Editing a minibinder against a nuclear transport factor 2 family protein

An arginine sits on a helix of this binding site, a long, charged side chain in a neighbourhood of aromatic and aliphatic residues. The target is a nuclear transport factor 2 family protein from Pseudomonadota, possibly a single domain of it, and the binder has 92 residues. Nothing here has been assayed: the structures and all effects on binding are a model's predictions.

Target: MRGSLMSSKFFENYLDELRARHDIEDTLKRFIRGIDRQDWQLALSTYHEGALDEHGFFNGPADEFLERVAQAHTHQEHSMHFMSNLLIDFLARDIAVVESYFLVFQRFGSKAAGVVQGNSGVRKYAIARYIDRFEERHGMWRVAHRVLILGDMQEEQITSPLAMPAGFVMQKHSMEDHLYQALGA

Starting binder: SLSDEDEAEVIELARQFVEAAEDGDDDEAQDLLEQILEILEDEDDFVLHNGSVDVLKTDEALTIFVDGLTYVVQLDGDKGGKLQFTPIGLYF

Predicted starting complex, target first:
Amino acid sequence: MRGSLMSSKFFENYLDELRARHDIEDTLKRFIRGIDRQDWQLALSTYHEGALDEHGFFNGPADEFLERVAQAHTHQEHSMHFMSNLLIDFLARDIAVVESYFLVFQRFGSKAAGVVQGNSGVRKYAIARYIDRFEERHGMWRVAHRVLILGDMQEEQITSPLAMPAGFVMQKHSMEDHLYQALGA
Amino acid sequence: SLSDEDEAEVIELARQFVEAAEDGDDDEAQDLLEQILEILEDEDDFVLHNGSVDVLKTDEALTIFVDGLTYVVQLDGDKGGKLQFTPIGLYF
């Protein structure tokens, strides 16, 4: 029995709808983990085979897009993506349009292009949205088509090295991040 | 569309441009951009994707991606002889 204001007409019951919604949200979060830790197998697993990704200067197969992202991330010291305002609109039992908002923080070291001589690096900020077509295939909700909607970008010079008190576990932009120890890797 | 030889030359020039720009060799980077644009002068909207090299041209801009490094060159601003090129990161 559908018993809530949030029930979709495409699902037999609310539990099935909740499972679909959770799989979609988890998929987006695993993409972020993959990107921020250069875990490209994880990032790629969030797309269906043959998926398309339109990211402006490259619009094409998602695996070719991720090869480019992987190359670009080798030049970054840190990357953090924050997702919010997730909305899922089902068009069918196995099709959803998914909107997500992203706040992106990336840091580049002193040798990166555009860094003023003497400065320790540059921070780059972006705000963007993804408009995703998600499809359920073989019980799994994954991206079939992604379009980036770029909102804005900002940069700021880093005038001195990062000085952190001793004892903090620092975020790593790699699979050396503490997360992987916690998972047992 | 470009011949295979011209595409290969654009790819090579794009690699040399990114290397020069990363090294701060602005005069060499400028010369390489001029060579790329000469090859592409008859192309209205151009898109090349080849391995780790992407080159896109519109009336307003030339975008060059090599090995994860991206530069945007403004084409519709003031002429004057110098092309303005800006490094850009992928934010994803």

Binder D54 forms a salt bridge with that arginine, target R68. Binder H49, L56 and F65 lie against target F57 and F58, D67 and L69 meet target H75, and the tail ending in Y91 and F92 reaches the target's strands. Edits are always to the binder. Each variant is compared with the template, the best design so far, which at first is the starting binder.

With L56→F, G68→I and Y91→E introduced, predicted affinity falls sharply. In the template, strand residue L56 rests on target F57, loop residue G68 grazes target Q71, A72 and H75, and Y91 packs against target K124, A126 and M153. The variant has no dependable pose. Added bulk or a charge in place of the ring could each be responsible.

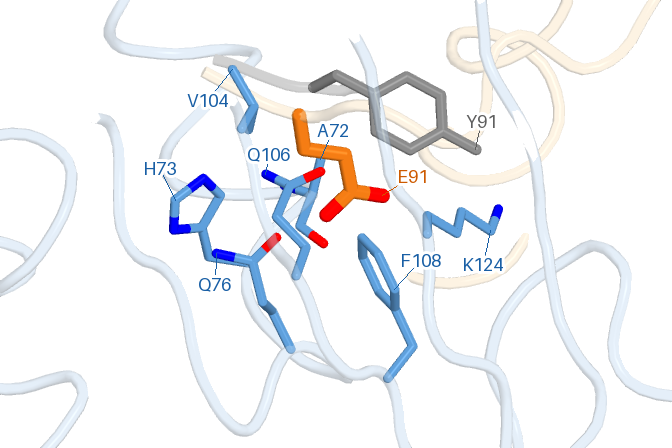
Y91→E near target V104, Q106, F108 and K124, with the old side chain gray, the new one orange and target residues blue. Dashes in these pictures mark polar contacts in a single prediction; the text goes by what most predictions agree on, which may be fewer bonds.

When L90→I enters the template, predicted binding is essentially unchanged. This tail leucine only brushes target F57, Q76 and Q106, and isoleucine brushes Q106 alone, while binder F92 picks up target V104. Swapping similar hydrophobes at so light a contact seems to matter little, and L90 stays.

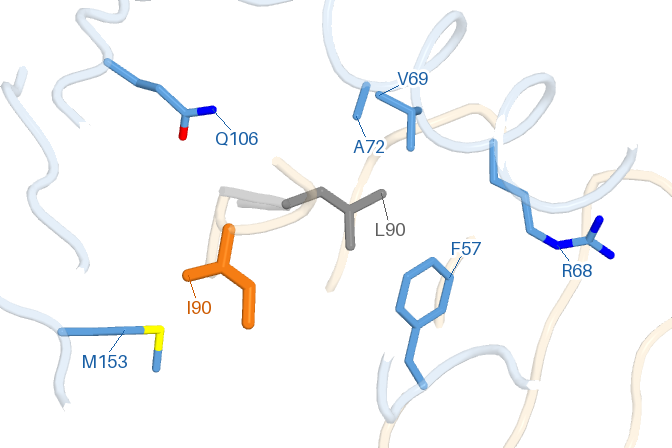
L90→I with target F57, Q106 and M153.

Once Y91→H is made, the binder is expected to grip more loosely. The tyrosine lay against target K124, A126 and M153, whereas the histidine variant cannot be placed reliably. A smaller, more polar ring probably covers this surface less well.

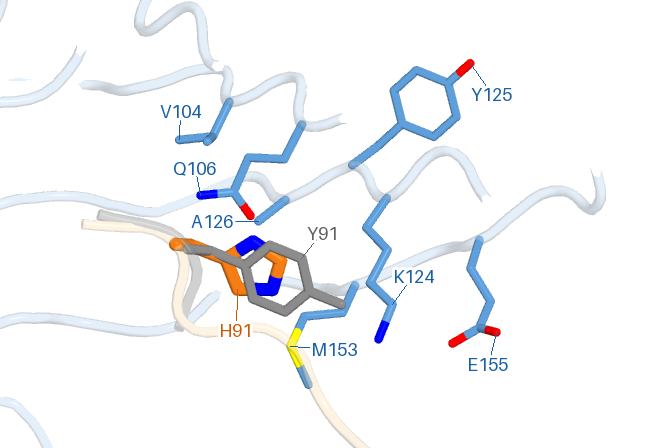
Y91→H with target K124, A126 and M153.

With L69→E and Y71→E, computed affinity drops steeply. Both lie on the binder's fourth strand, where L69 packs on target H75 and Y71 skims target A113. No convincing complex emerges. Two neighbouring carboxylates are plausibly poor substitutes for hydrophobic surface, though their effects cannot be separated.

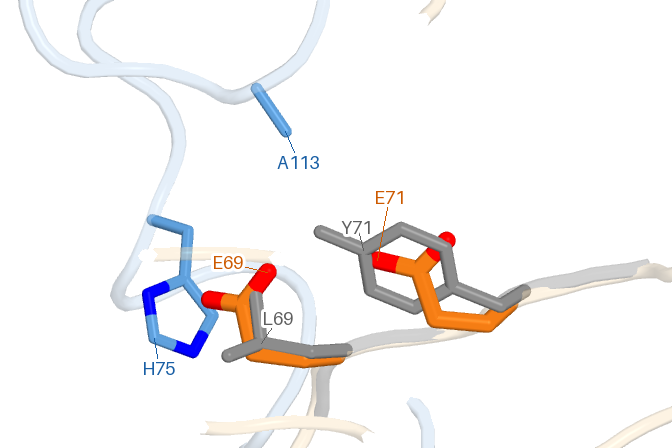
L69→E and Y71→E, overlaid on the earlier design's pose, with target H75 and A113.

When S52→T, G89→S and Y91→W go in together, predicted binding weakens. Loop residues S52 and G89 had only glancing contact with target Q71 and K124, respectively, and the variant's pose is uncertain. Tryptophan may be too large for the tyrosine's place, but the other edits could contribute.

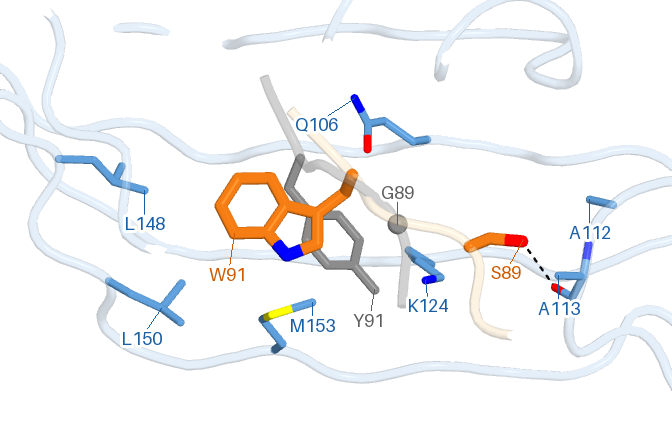
Y91→W and G89→S with target Q106, K124 and M153.

Once G51→K, I88→V and G89→S are made, the binder is predicted to grip far more tightly. K51 keeps the glycine's backbone hydrogen bond to target R68, and V88 grazes target K124 as isoleucine did. S89 adds a hydrogen bond to target Q106. Binder Y91 gains packing on target F58, F65 and R68, while F92 loses target H55.

The tail appears to reseat itself, perhaps helped by a serine that is less flexible than glycine and can pair with an amide. No edit can be credited alone, particularly as G89→S also featured in the preceding, weaker variant. All three pass into the new template.

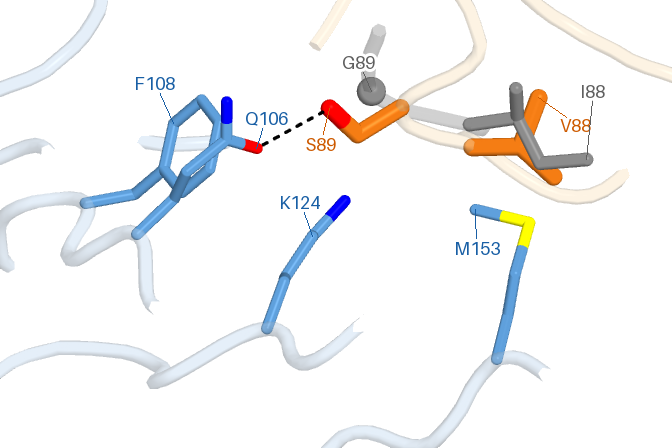
G89→S and I88→V with target Q106, F108, K124 and M153.

With L2→V and L56→V, modelled affinity rises. Position 2 has no lasting contact with the target in either form. V56 packs on target F57 as leucine did, and the backbone of binder L90 gains a hydrogen bond to target H55. Valine suits a strand and may fit the ring more compactly, although the pair is tested only together. Both edits are kept.

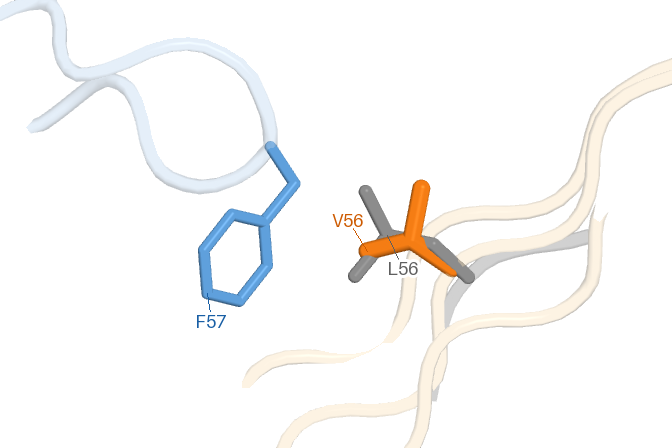
L56→V beside target F57.

When T63→V is introduced, predicted binding improves. Threonine and valine both pack on target F57 from the binder's third strand. They have nearly the same shape, so the gain probably comes from presenting a methyl group to the aromatic ring in place of a hydroxyl. V63 joins the template.

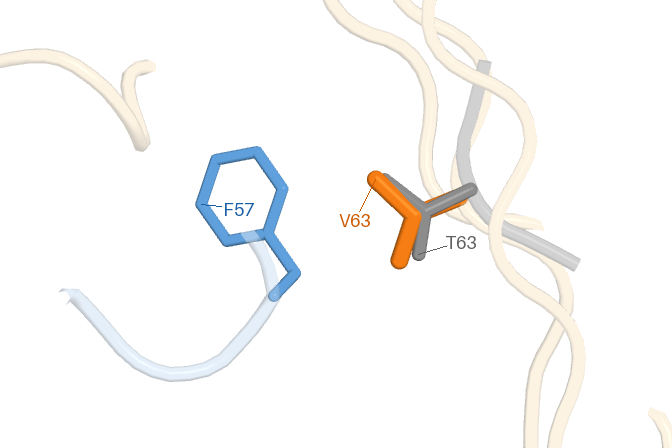
T63→V beside target F57.

Once F92→I is made, the expected grip loosens. By now the terminal phenylalanine fills a hydrophobic pocket of target V104, A126, A128, L148, L150 and M153, with its backbone hydrogen-bonded to target H73 and H81. Isoleucine retains only the H73 bond. Binder P87 also loses a backbone bond to target K124, and S89 loses packing on target F108. The large ring seems to anchor the whole tail.

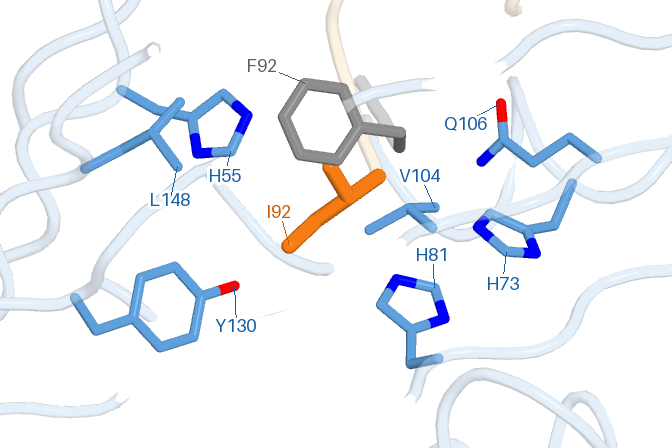
F92→I with target H73, H81, V104 and L148.

With F65→D, G68→L and L90→Q, predicted affinity falls a long way. Binder F65 lay against target R68 and Q71, and G68 passed close to target A72 and H75. L90, besides its backbone bond, now packs on target F57 and M153 in the template. The variant finds no settled pose, perhaps because two hydrophobic contacts turn polar while a tight loop gains bulk.

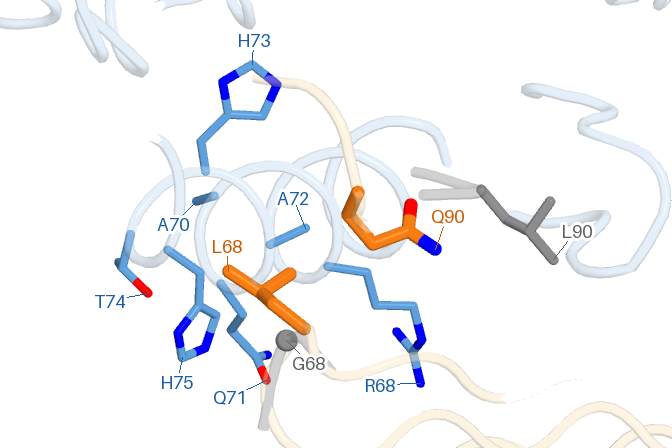
G68→L and L90→Q, overlaid on the earlier design's pose, with target Q71, A72 and H75.

When G68→A and L90→M are introduced, computed binding is greatly weakened. Both edits are mild, yet no trustworthy pose remains. The loop beside target A72 may need backbone angles that favour glycine, or flexible methionine may fit less well than leucine against target F57 and M153.

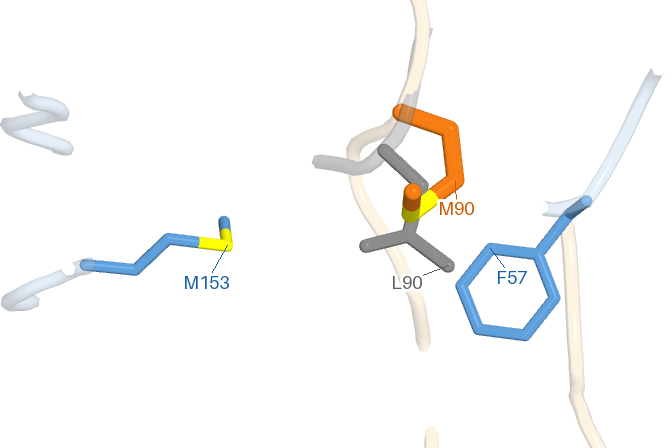
L90→M with target F57 and M153.

Once L69→N and P87→K are made, the binder is expected to hold on much more loosely. N69 still packs on target H75, and K87 on target A113, but the backbone bond from position 87 to target K124 disappears, as does the packing of binder S89 on target F108. Either a polar residue at 69 or the loss of proline's rigidity could unsettle the start of the tail.

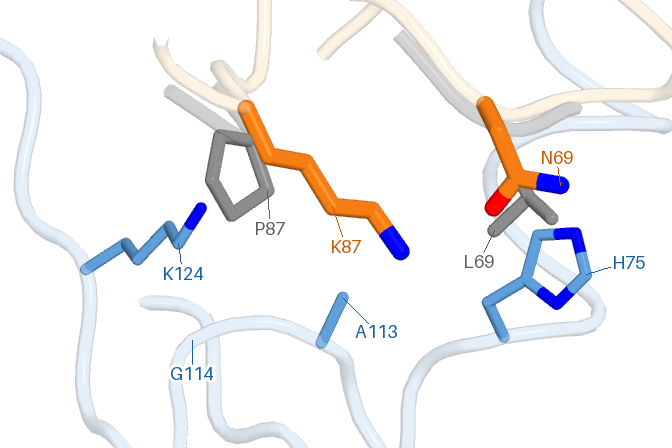
P87→K and L69→N with target H75, A113 and K124.

With D54→Y and Y91→Q, modelled affinity drops heavily. D54 supplied the salt bridge to target R68, and Y91 now nestles among target F57, F58, F65, R68 and V69 in the template. The variant has no reliable placement. It gives up both a charge pair and an aromatic contact, and either might account for that.

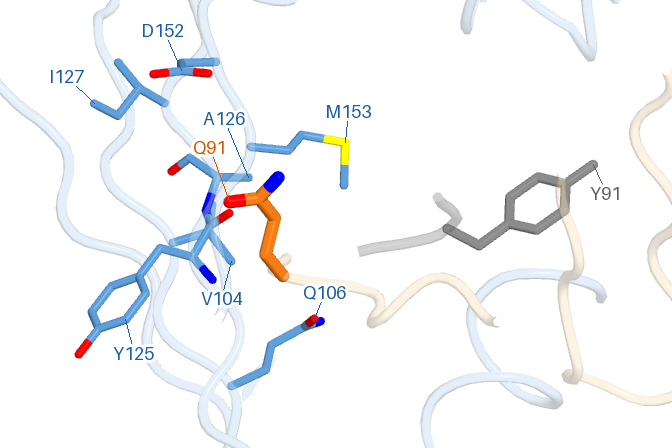
Y91→Q, overlaid on the earlier design's pose, with target V104, Q106, A126 and M153.

When E22→W, D67→E and L69→A enter the template, predicted binding is much weaker. W22, on the binder's first helix, packs on target K111, A112 and A113, where glutamate hardly reached, and binder P87 gains target G114. However, E67 loses the backbone bond to target H75 and merely grazes Q71, while A69 has no stable contact. The tail also loses its hold on target K124, F108 and, through L90, M153. New contacts at the rim apparently do not repay these losses.

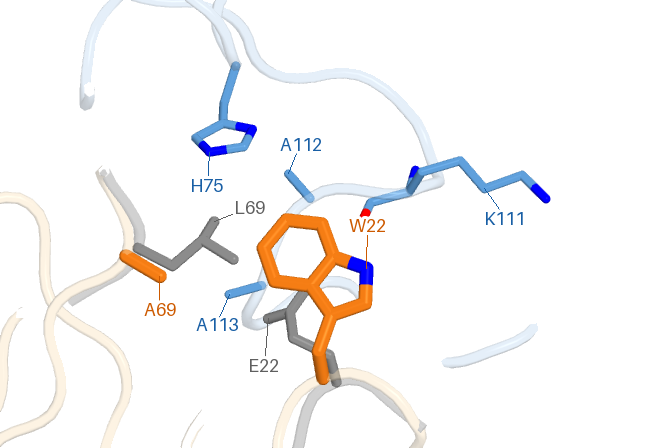
E22→W and L69→A with target H75, K111, A112 and A113.

Once D67→F is made, the predicted grip is far looser. The aspartate bonded to target H75 through its backbone, which phenylalanine could in principle also do, yet the pose becomes uncertain. Since glutamate lost that bond too, albeit alongside other edits, the short aspartate may help shape this loop.

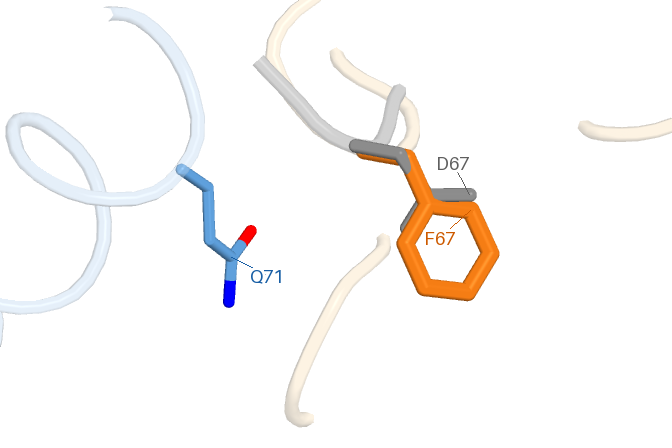
D67→F near target Q71.

With L69→S, computed affinity falls steeply. Serine does not maintain leucine's packing on target H75, and binder P87 loses its backbone bond to target K124. This edit isolates position 69. Together with the glutamate, asparagine and alanine variants, it suggests that a sizeable nonpolar side chain is needed here and also steadies the tail.

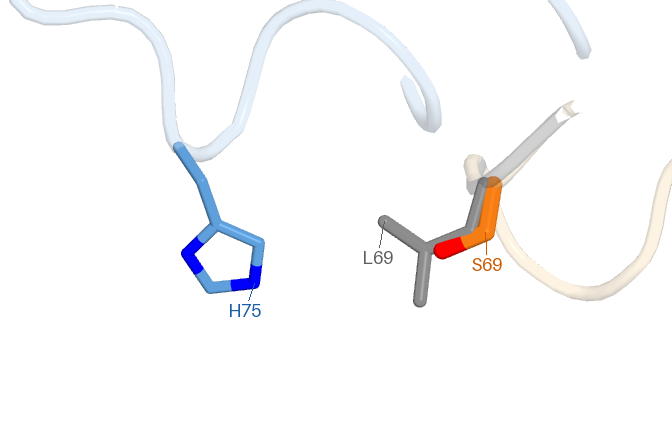
L69→S beside target H75.

When K51→G, F65→D and P87→A are introduced, modelled binding is severely weakened. The template's contacts at these positions, with target R68, Q71, A113 and K124, give way to an unresolved pose. Glycine made the backbone bond at 51 in the starting binder, so suspicion falls more on the lost phenylalanine or proline, without settling on either.

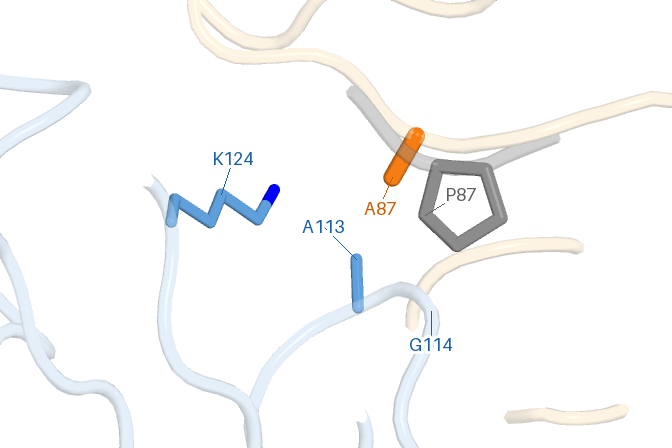
P87→A with target A113, G114 and K124.

Once L90→K is made, the binder is expected to grip far more loosely. Leucine packed on target F57 and M153 and bonded through its backbone to target H55, whereas the lysine variant has no credible pose. Placing a charge among these nonpolar side chains is probably costly, which fits the earlier tolerance of isoleucine.

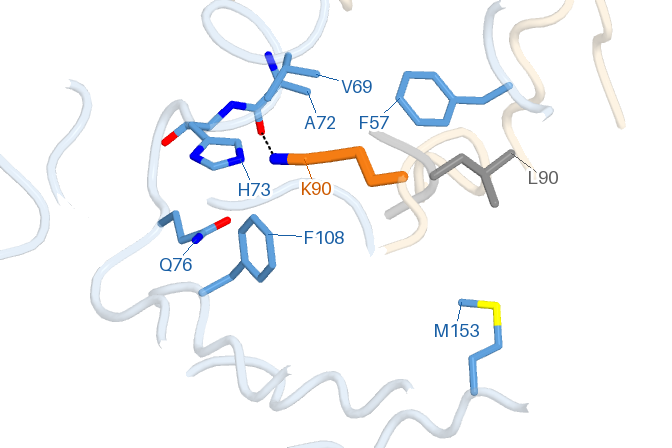
L90→K with target F57, V69, F108 and M153.

The best design overall is the template completed by T63→V, which also carries L2→V, G51→K, L56→V, I88→V and G89→S. It is predicted to bind far better than the starting binder, and its interface is modelled with confidence.

Final binder: SVSDEDEAEVIELARQFVEAAEDGDDDEAQDLLEQILEILEDEDDFVLHNKSVDVVKTDEALVIFVDGLTYVVQLDGDKGGKLQFTPVSLYF

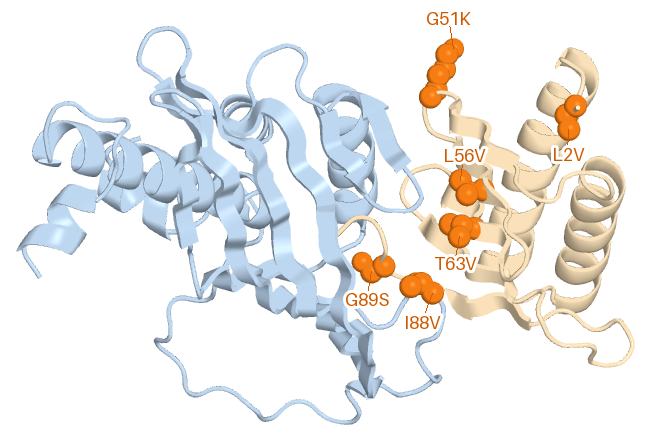
The whole final complex, with the target pale blue, the binder pale orange and side chains that differ from the start as orange spheres.

Against this target, the predictions favor a well-seated hydrophobic tail. That means phenylalanine at binder position 92 for the pocket around target V104 and L148, tyrosine at 91 among the target's phenylalanines, and a branched aliphatic residue at 90. They also favor leucine at 69 and aspartate at 67 beside target H75, and valine over threonine at 63 against target F57.

With less certainty, because these positions changed only in groups, they favor K51, V56, V88 and a serine at 89 that bonds to target Q106. The same caution applies to keeping binder D54 and F65 against target R68, glycine at 68 and proline at 87. They disfavor charged or polar replacements at the hydrophobic contacts, smaller side chains at 69, 91 and 92, and added bulk in the loop at 67 and 68.